Substitutions in a minibinder against a GCN5-like N-acetyltransferase

The surface this binder covers has two main parts: a group of aromatic side chains on helices and a neighboring loop, and a stretch of beta strands offering aliphatic side chains and backbone hydrogen bonds. It belongs to a GCN5-like N-acetyltransferase from Bacillaceae, and the binder is a miniprotein of 63 residues.

Target sequence: MSQLIFSNDIKKNDVLRSSFNHLATDTFGIDFEVWYQKGFWTDKYVPYVFIDRGKIVANVSISKIKLIIKGETKEAIQIGTVMSHPNYRNQGLSASFINKVIEEFDEKVDIMYLFVYSVSIRILSEVWF

Starting binder sequence: RYDDDDEQVLAMLEYKDEDGKMTVLIIYRKDGEIYEIAVEAPVDEDGDPYLHIDDELYELLFN

Predicted complex (target, then binder):
Amino acid sequence: MSQLIFSNDIKKNDVLRSSFNHLATDTFGIDFEVWYQKGFWTDKYVPYVFIDRGKIVANVSISKIKLIIKGETKEAIQIGTVMSHPNYRNQGLSASFINKVIEEFDEKVDIMYLFVYSVSIRILSEVWF
Amino acid sequence: RYDDDDEQVLAMLEYKDEDGKMTVLIIYRKDGEIYEIAVEAPVDEDGDPYLHIDDELYELLFN
Repeated sequence: MSQLIFSNDIKKNDVLRSSFNHLATDTFGIDFEVWYQKGFWTDKYVPYVFIDRGKIVANVSISKIKLIIKGETKEAIQIGTVMSHPNYRNQGLSASFINKVIEEFDEKVDIMYLFVYSVSIRILSEVWF
Repeated sequence: RYDDDDEQVLAMLEYKDEDGKMTVLIIYRKDGEIYEIAVEAPVDEDGDPYLHIDDELYELLFN
């Protein structure tokens, strides 16, 4: 009955990557294919997707990035590229992804920043000294 | 169709520019339009890039 399949390993699958790019084009008018073909899409950018009948219908991506704020290195996760096919909205899919990311990275990074709404952001550097 | 009009960071993507310099492309939406900025991201001795956050970039990412 449920046909939604979860994945966070889609970039090397030409079909799923094409589906991701199609959703991104329809949602924001952006396309990640040239960036992929030039070899720049690494494990630092990770889409978390639901798949229905071979097509990506919802996405939340993370970008793993090191920041230097006031001379201190911070490990950060930027959560963004929040997309849903119109027929799959209002089903809690994006919230499900965001909760998965929070559970996976809570206390493992210094900062988690959400594209769509605020979640706890901790900047730890200045409190220590 | 009434999307939030606030600034929203969509993605932060690492790439090498035409001169081979490591760069972070920040893609964001403001008032329904898509914008891109490119910020040089120096690398450490292991090749791991860092994004230096000055006041302007801080406002973009966290405002």

All structures and outcomes here are computed predictions, untested by experiment. Each variant is made from the running best, initially the starting binder, and compared with it. Substitutions always refer to the binder.

1. What happens when K16R, in the first strand, is paired with L51E, in a loop? Predicted affinity decreases sharply, and the variant cannot be placed reliably on the target. In the starting binder, Lys16 rests against target Phe40, while binder Leu51 touches target Ile65 and Leu67 and pairs its backbone with target Lys66 and Ile68. A charge among those hydrophobic side chains seems the likelier problem, though neither substitution is tested alone.

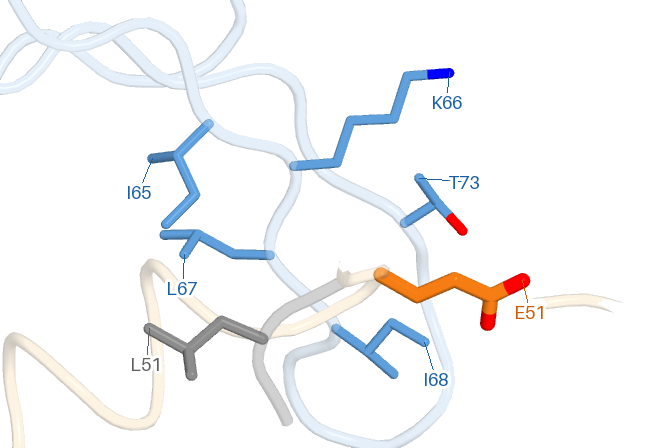
L51E, with the variant laid onto the earlier pose, shows the old side chain in gray, the new one in orange, and target residues including Ile65, Lys66, Leu67 and Ile68 in blue. The close-ups each come from a single predicted structure, whose polar contacts are dashed; the text follows the consensus of the predictions, so the two can differ.

2. How does the binder respond to L10D in the first strand and I53M in a loop? The pair is predicted to destabilize the complex greatly, leaving no dependable pose. Binder Leu10 normally lies against target Phe28 and hydrogen bonds to target Thr81, and binder Ile53 meets target Leu67, Ile68 and Ile69. Burying an aspartate beside an aromatic ring is probably costly, but the longer methionine may contribute.

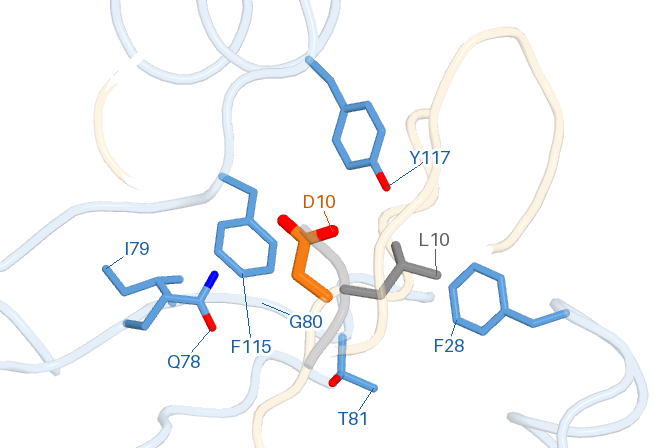
L10D is shown with target residues including Phe28, Gln78 and Thr81.

3. What do two loop substitutions, V9Y and P49W, do? They are predicted to be very harmful. Binder Val9 had packed against target Gln78 and made a backbone hydrogen bond to it, whereas binder Pro49 only grazed target Lys44 and Lys66. With no trustworthy pose for the variant, the cause is open: the large rings may not fit, or losing proline may loosen its loop.

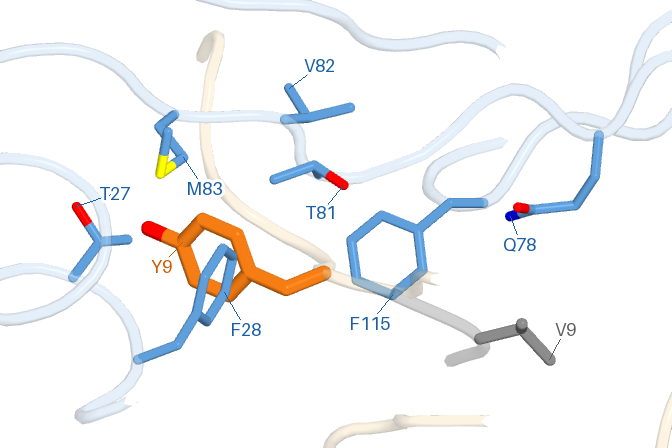
V9Y, with the variant laid onto the earlier pose, is shown near target Phe28, Gln78, Thr81 and Phe115.

4. Does I34L, in the third strand, make a difference? It is predicted to be harmless but no improvement, so it is not kept. Leucine preserves the contact with target Phe28 and adds target Ile30, which binder Ile27 also reaches as the pose shifts. Extra contacts evidently need not make a better interface.

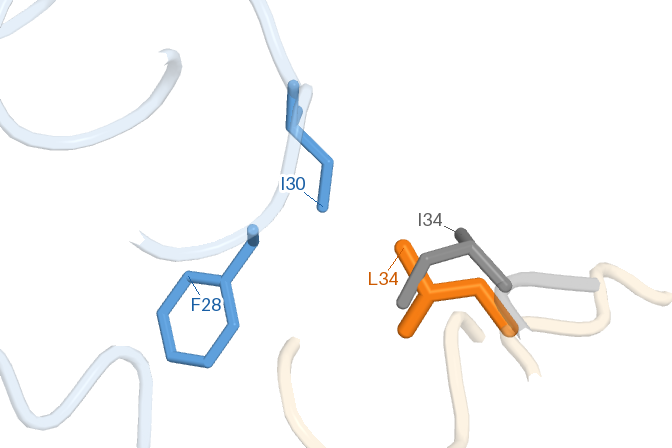
I34L is shown with target Phe28 and Ile30.

5. What comes of shortening a loop side chain with I53V? Predicted affinity increases, and this variant becomes the running best. Like isoleucine, valine touches target Leu67, Ile68 and Ile69 and pairs its backbone with target Ile68. The pose adjusts, bringing binder Met12 against target Ile65. The smaller side chain, still beta-branched and suited to an extended backbone, may let the binder settle more comfortably.

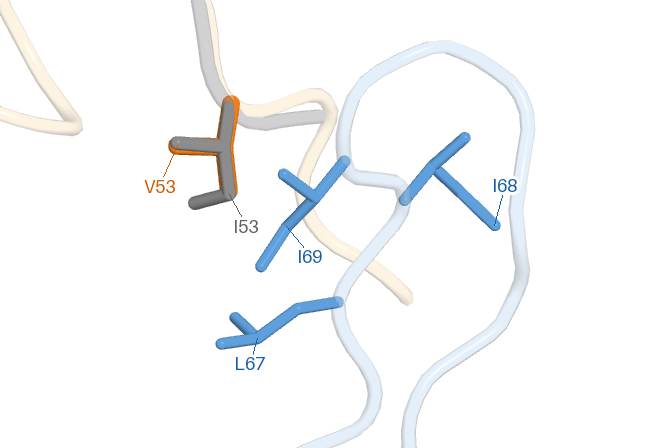
I53V is shown beside target Leu67, Ile68 and Ile69.

6. How does valine fare in the first strand, as M12V? This variant is inferior by the score. Binder position 12 keeps its backbone hydrogen bond to target Ser63 and its packing with target Ile65 and Gln78, but binder Val24 loses touch with target Ile65. Long, flexible methionine may fill this junction better than valine can.

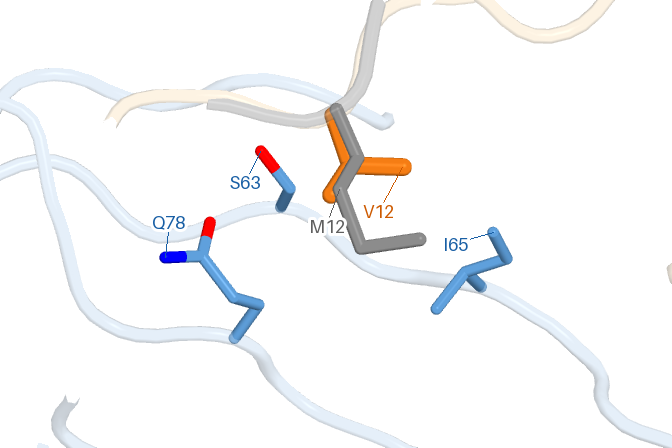
M12V is shown with target Ser63, Ile65 and Gln78.

7. What is the effect of E7L, in a loop, with L13Y, in the first strand? Predicted affinity decreases steeply. Binder position 7 only brushes target Phe115 before and after. Binder Leu13 sits among target Phe32, Trp35 and Tyr45, and tyrosine trades the first of these for target Phe40 and Trp41. Binder Ala11 and Leu25 gain contacts, but the backbone hydrogen bond from binder Glu14 to target Trp35 disappears, as does packing by binder Lys16 and Ile34. The bulkier ring may be disturbing the fit across the aromatic patch.

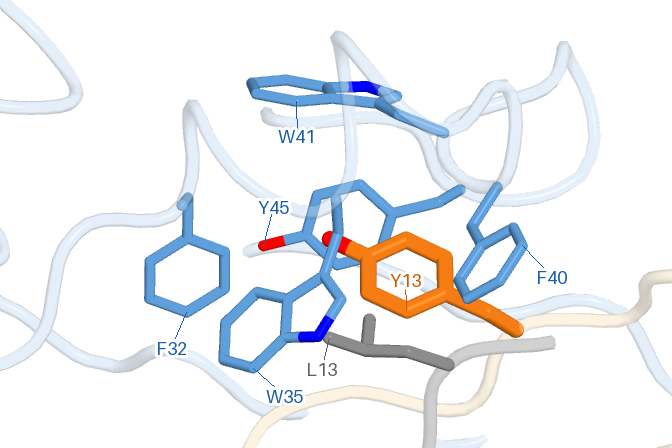
L13Y is shown among target Phe32, Trp35, Phe40, Trp41 and Tyr45.

8. What if R29I removes a charge from the second strand? Predicted affinity is essentially unchanged, and the running best stays. Binder Arg29 lies against target Phe28 and Tyr117 and hydrogen bonds to the latter, while isoleucine hardly reaches either. Packing by binder Val24 and the salt bridge from binder Asp48 to target Lys44 also go, suggesting that these contacts count for little here or that their loss is offset.

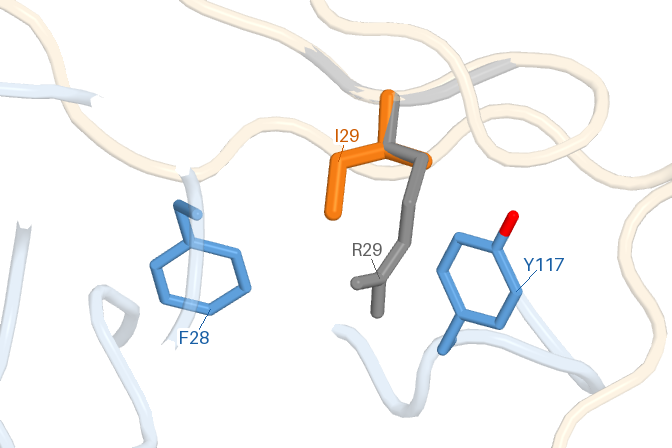
R29I is shown with target Phe28 and Tyr117.

9. How does L13Y behave alongside E7N? The combination is predicted to destabilize the complex. Binder Asn7 has no lasting target contact, and binder Tyr13 again leaves target Phe32 for target Phe40 and Trp41, with the hydrogen bond from binder Glu14 to target Trp35 lost once more. The shared tyrosine is the natural suspect, though it is never tested alone, and the milder loss than in variant 7 suggests that position 7 matters too.

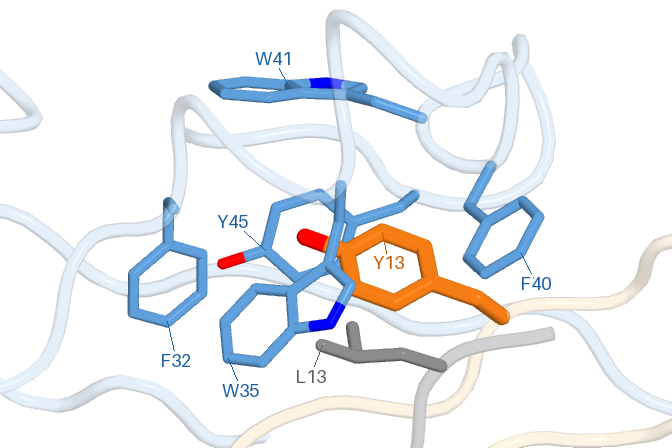
L13Y in this variant is shown with target Phe32, Trp35, Phe40, Trp41 and Tyr45.

10. What follows from L10W in the first strand and L61Y in the helix? The variant is far inferior by the score and has no reliable pose. Binder Leu10 had engaged target Phe28 and Thr81, and binder Leu61 had made a backbone hydrogen bond to target Tyr113. Either larger ring might prevent the close approach that hydrogen bonds require.

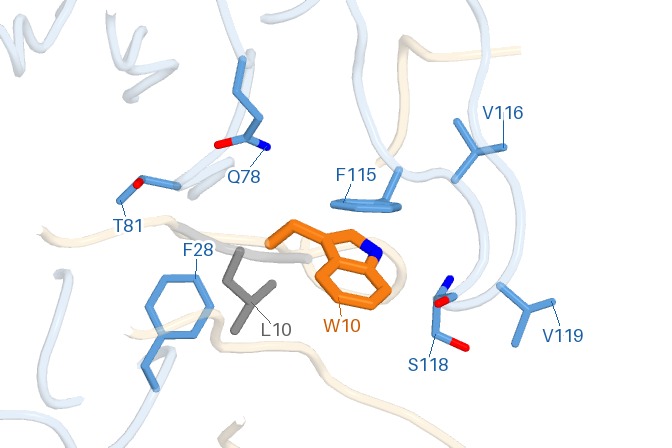
L10W is shown with target residues including Phe28, Gln78, Thr81 and Phe115.

11. And what does L61H do by itself? It is predicted to be harmful. Histidine makes no persistent target contact, so the hydrogen bond to target Tyr113 is gone. The pose moves: binder Ala11 gains target Phe32 and Tyr45, but binder Gln8 leaves target Phe115 and binder Glu14 loses its bond to target Trp35. Leucine, which favors helices more than histidine does, may help hold this end of the binder in place.

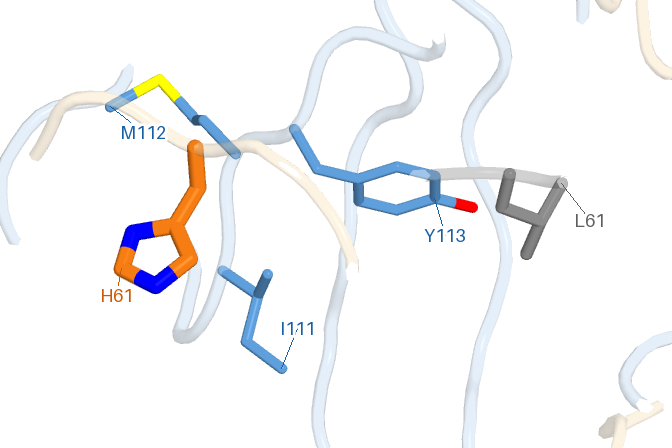
L61H, with the old binder laid onto the new pose, is shown near target Ile111, Met112 and Tyr113.

12. Where do D4G, in the opening loop, and K16Y, in the first strand, lead? Together they are predicted to stabilize the complex, and both join I53V in the running best. Binder position 4 has no steady contact in either form. Binder Tyr16 meets target Phe40 as lysine did, while binder Glu14 stops packing against target Lys44. An aromatic partner may suit the phenylalanine, or glycine may relax an acidic loop, but the contacts do not settle it.

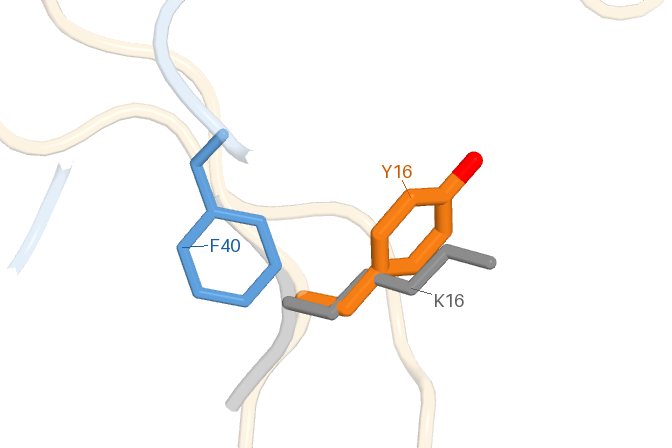
K16Y is shown beside target Phe40.

13. How does I34L fare in this new background? Predicted affinity decreases, so isoleucine stays. As in variant 4, leucine touches target Phe28 and Ile30, and binder Ile27 gains target Ile30. These contacts do not explain why a previously neutral substitution now carries a cost.

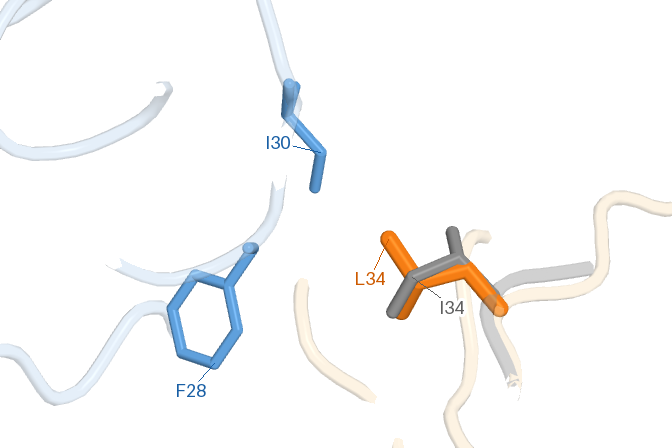
I34L in this variant is shown with target Phe28 and Ile30.

14. What does an acidic loop residue, introduced by H52E, bring? The substitution is predicted to destabilize the complex. Binder His52 lies against target Ile68, which glutamate scarcely reaches. Farther away, binder Ala11 and Leu13 rearrange on the aromatic patch, binder Tyr16 loses target Phe40, and binder Glu14 loses its bond to target Trp35. Weaker packing in this version of the loop may be unsettling the wider interface.

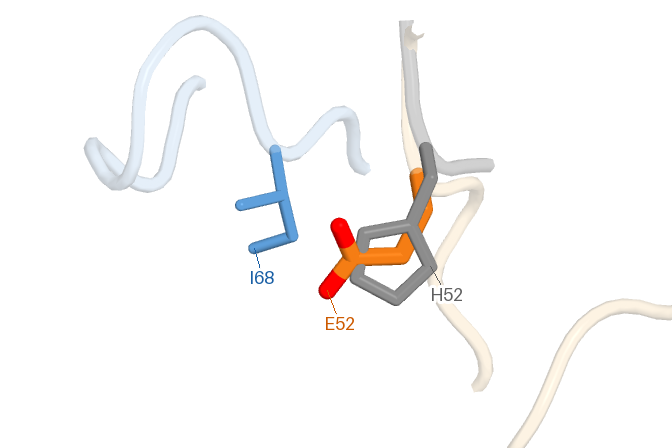
H52E is shown next to target Ile68.

15. What if H52E comes with Y50L in the same loop? This variant is superior by the score and becomes the running best. Binder Leu50 touches target Lys66 and Ile68 as tyrosine did, and in the shifted pose binder Glu52 does pack against target Ile68. Binder Ala11, Met12 and Leu13 gain target Tyr45, Ser63 and Phe40 respectively, although binder Leu13 leaves target Phe32 and binder Glu14 loses its hydrogen bond and salt bridge. Only Y50L separates this variant from the previous one, so it makes the difference when glutamate is present, perhaps by letting the loop sit closer.

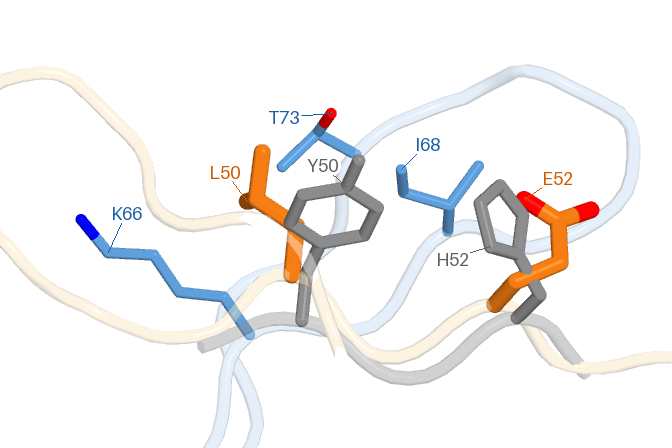
Y50L and H52E are shown with target Lys66, Ile68 and Thr73.

16. How does the first strand take A11P and Y15E? The pair is predicted to be severely harmful and is not kept. Binder Ala11 touches target Phe32 and Tyr45, and proline exchanges the latter for target Thr81. Binder Tyr15 rests on target Phe40, which glutamate only skims. As the pose shifts, backbone pairing with target Thr81 passes from binder Leu10 to binder Val9, which leaves target Gln78. Proline lacks an amide hydrogen and may push the strand out of register, while glutamate probably suits the aromatic patch poorly.

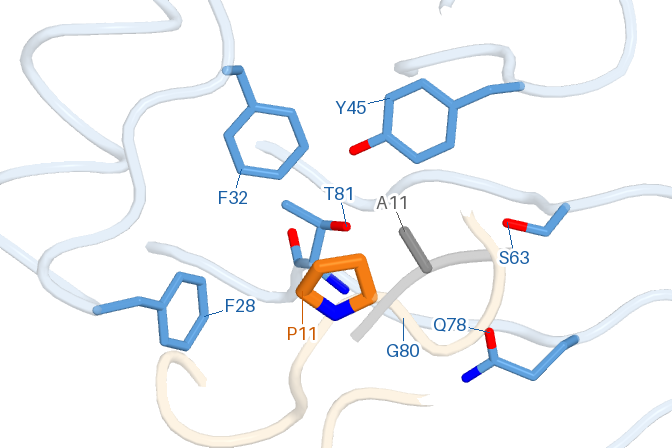
A11P is shown with target residues including Phe32, Tyr45, Gln78 and Thr81.

The best design overall is variant 15, carrying D4G, K16Y, Y50L, H52E and I53V. It is far superior to the start by the score, and its interface is predicted with confidence.

Final binder sequence: RYDGDDEQVLAMLEYYDEDGKMTVLIIYRKDGEIYEIAVEAPVDEDGDPLLEVDDELYELLFN

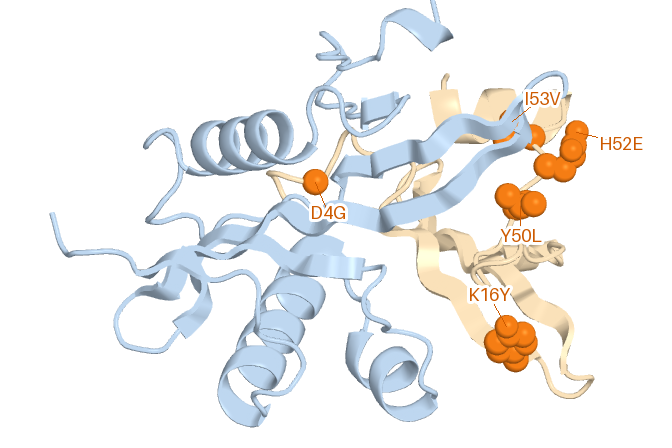
The whole final complex is shown with the target in pale blue, the binder in pale orange, and the side chains that differ from the start as orange spheres.

The predictions favor a binder that combines backbone hydrogen bonds with moderately sized hydrophobic side chains. In and just before the first strand, binder Val9, Leu10 and Met12 hydrogen bond to target Gln78, Thr81 and Ser63, with methionine preferred to valine at position 12. Binder Ala11, Leu13 and Tyr15, supported by Leu25, Ile27 and Ile34, cover the aromatic patch. Binder Gly4 and Tyr16 are favored as a pair, though neither is a steady contact in the final complex.

Along target Ile65 to Ile69, the predictions favor aliphatic residues at binder positions 50, 51 and 53, the last two pairing their backbones with the target. Binder Glu52 is favored only in company with Leu50. Nearby, binder Asp44, Asp46 and Asp48 form salt bridges with target Lys66, and binder Leu61 and Phe62 hold the helix against target Tyr113.

The predictions argue against histidine at binder position 61, and leucine offers no gain at 34. On the less certain evidence of paired substitutions, they also disfavor acidic residues at binder positions 10, 15 and 51, large aromatic rings at 9, 10, 13, 49 and 61, and proline within the first strand.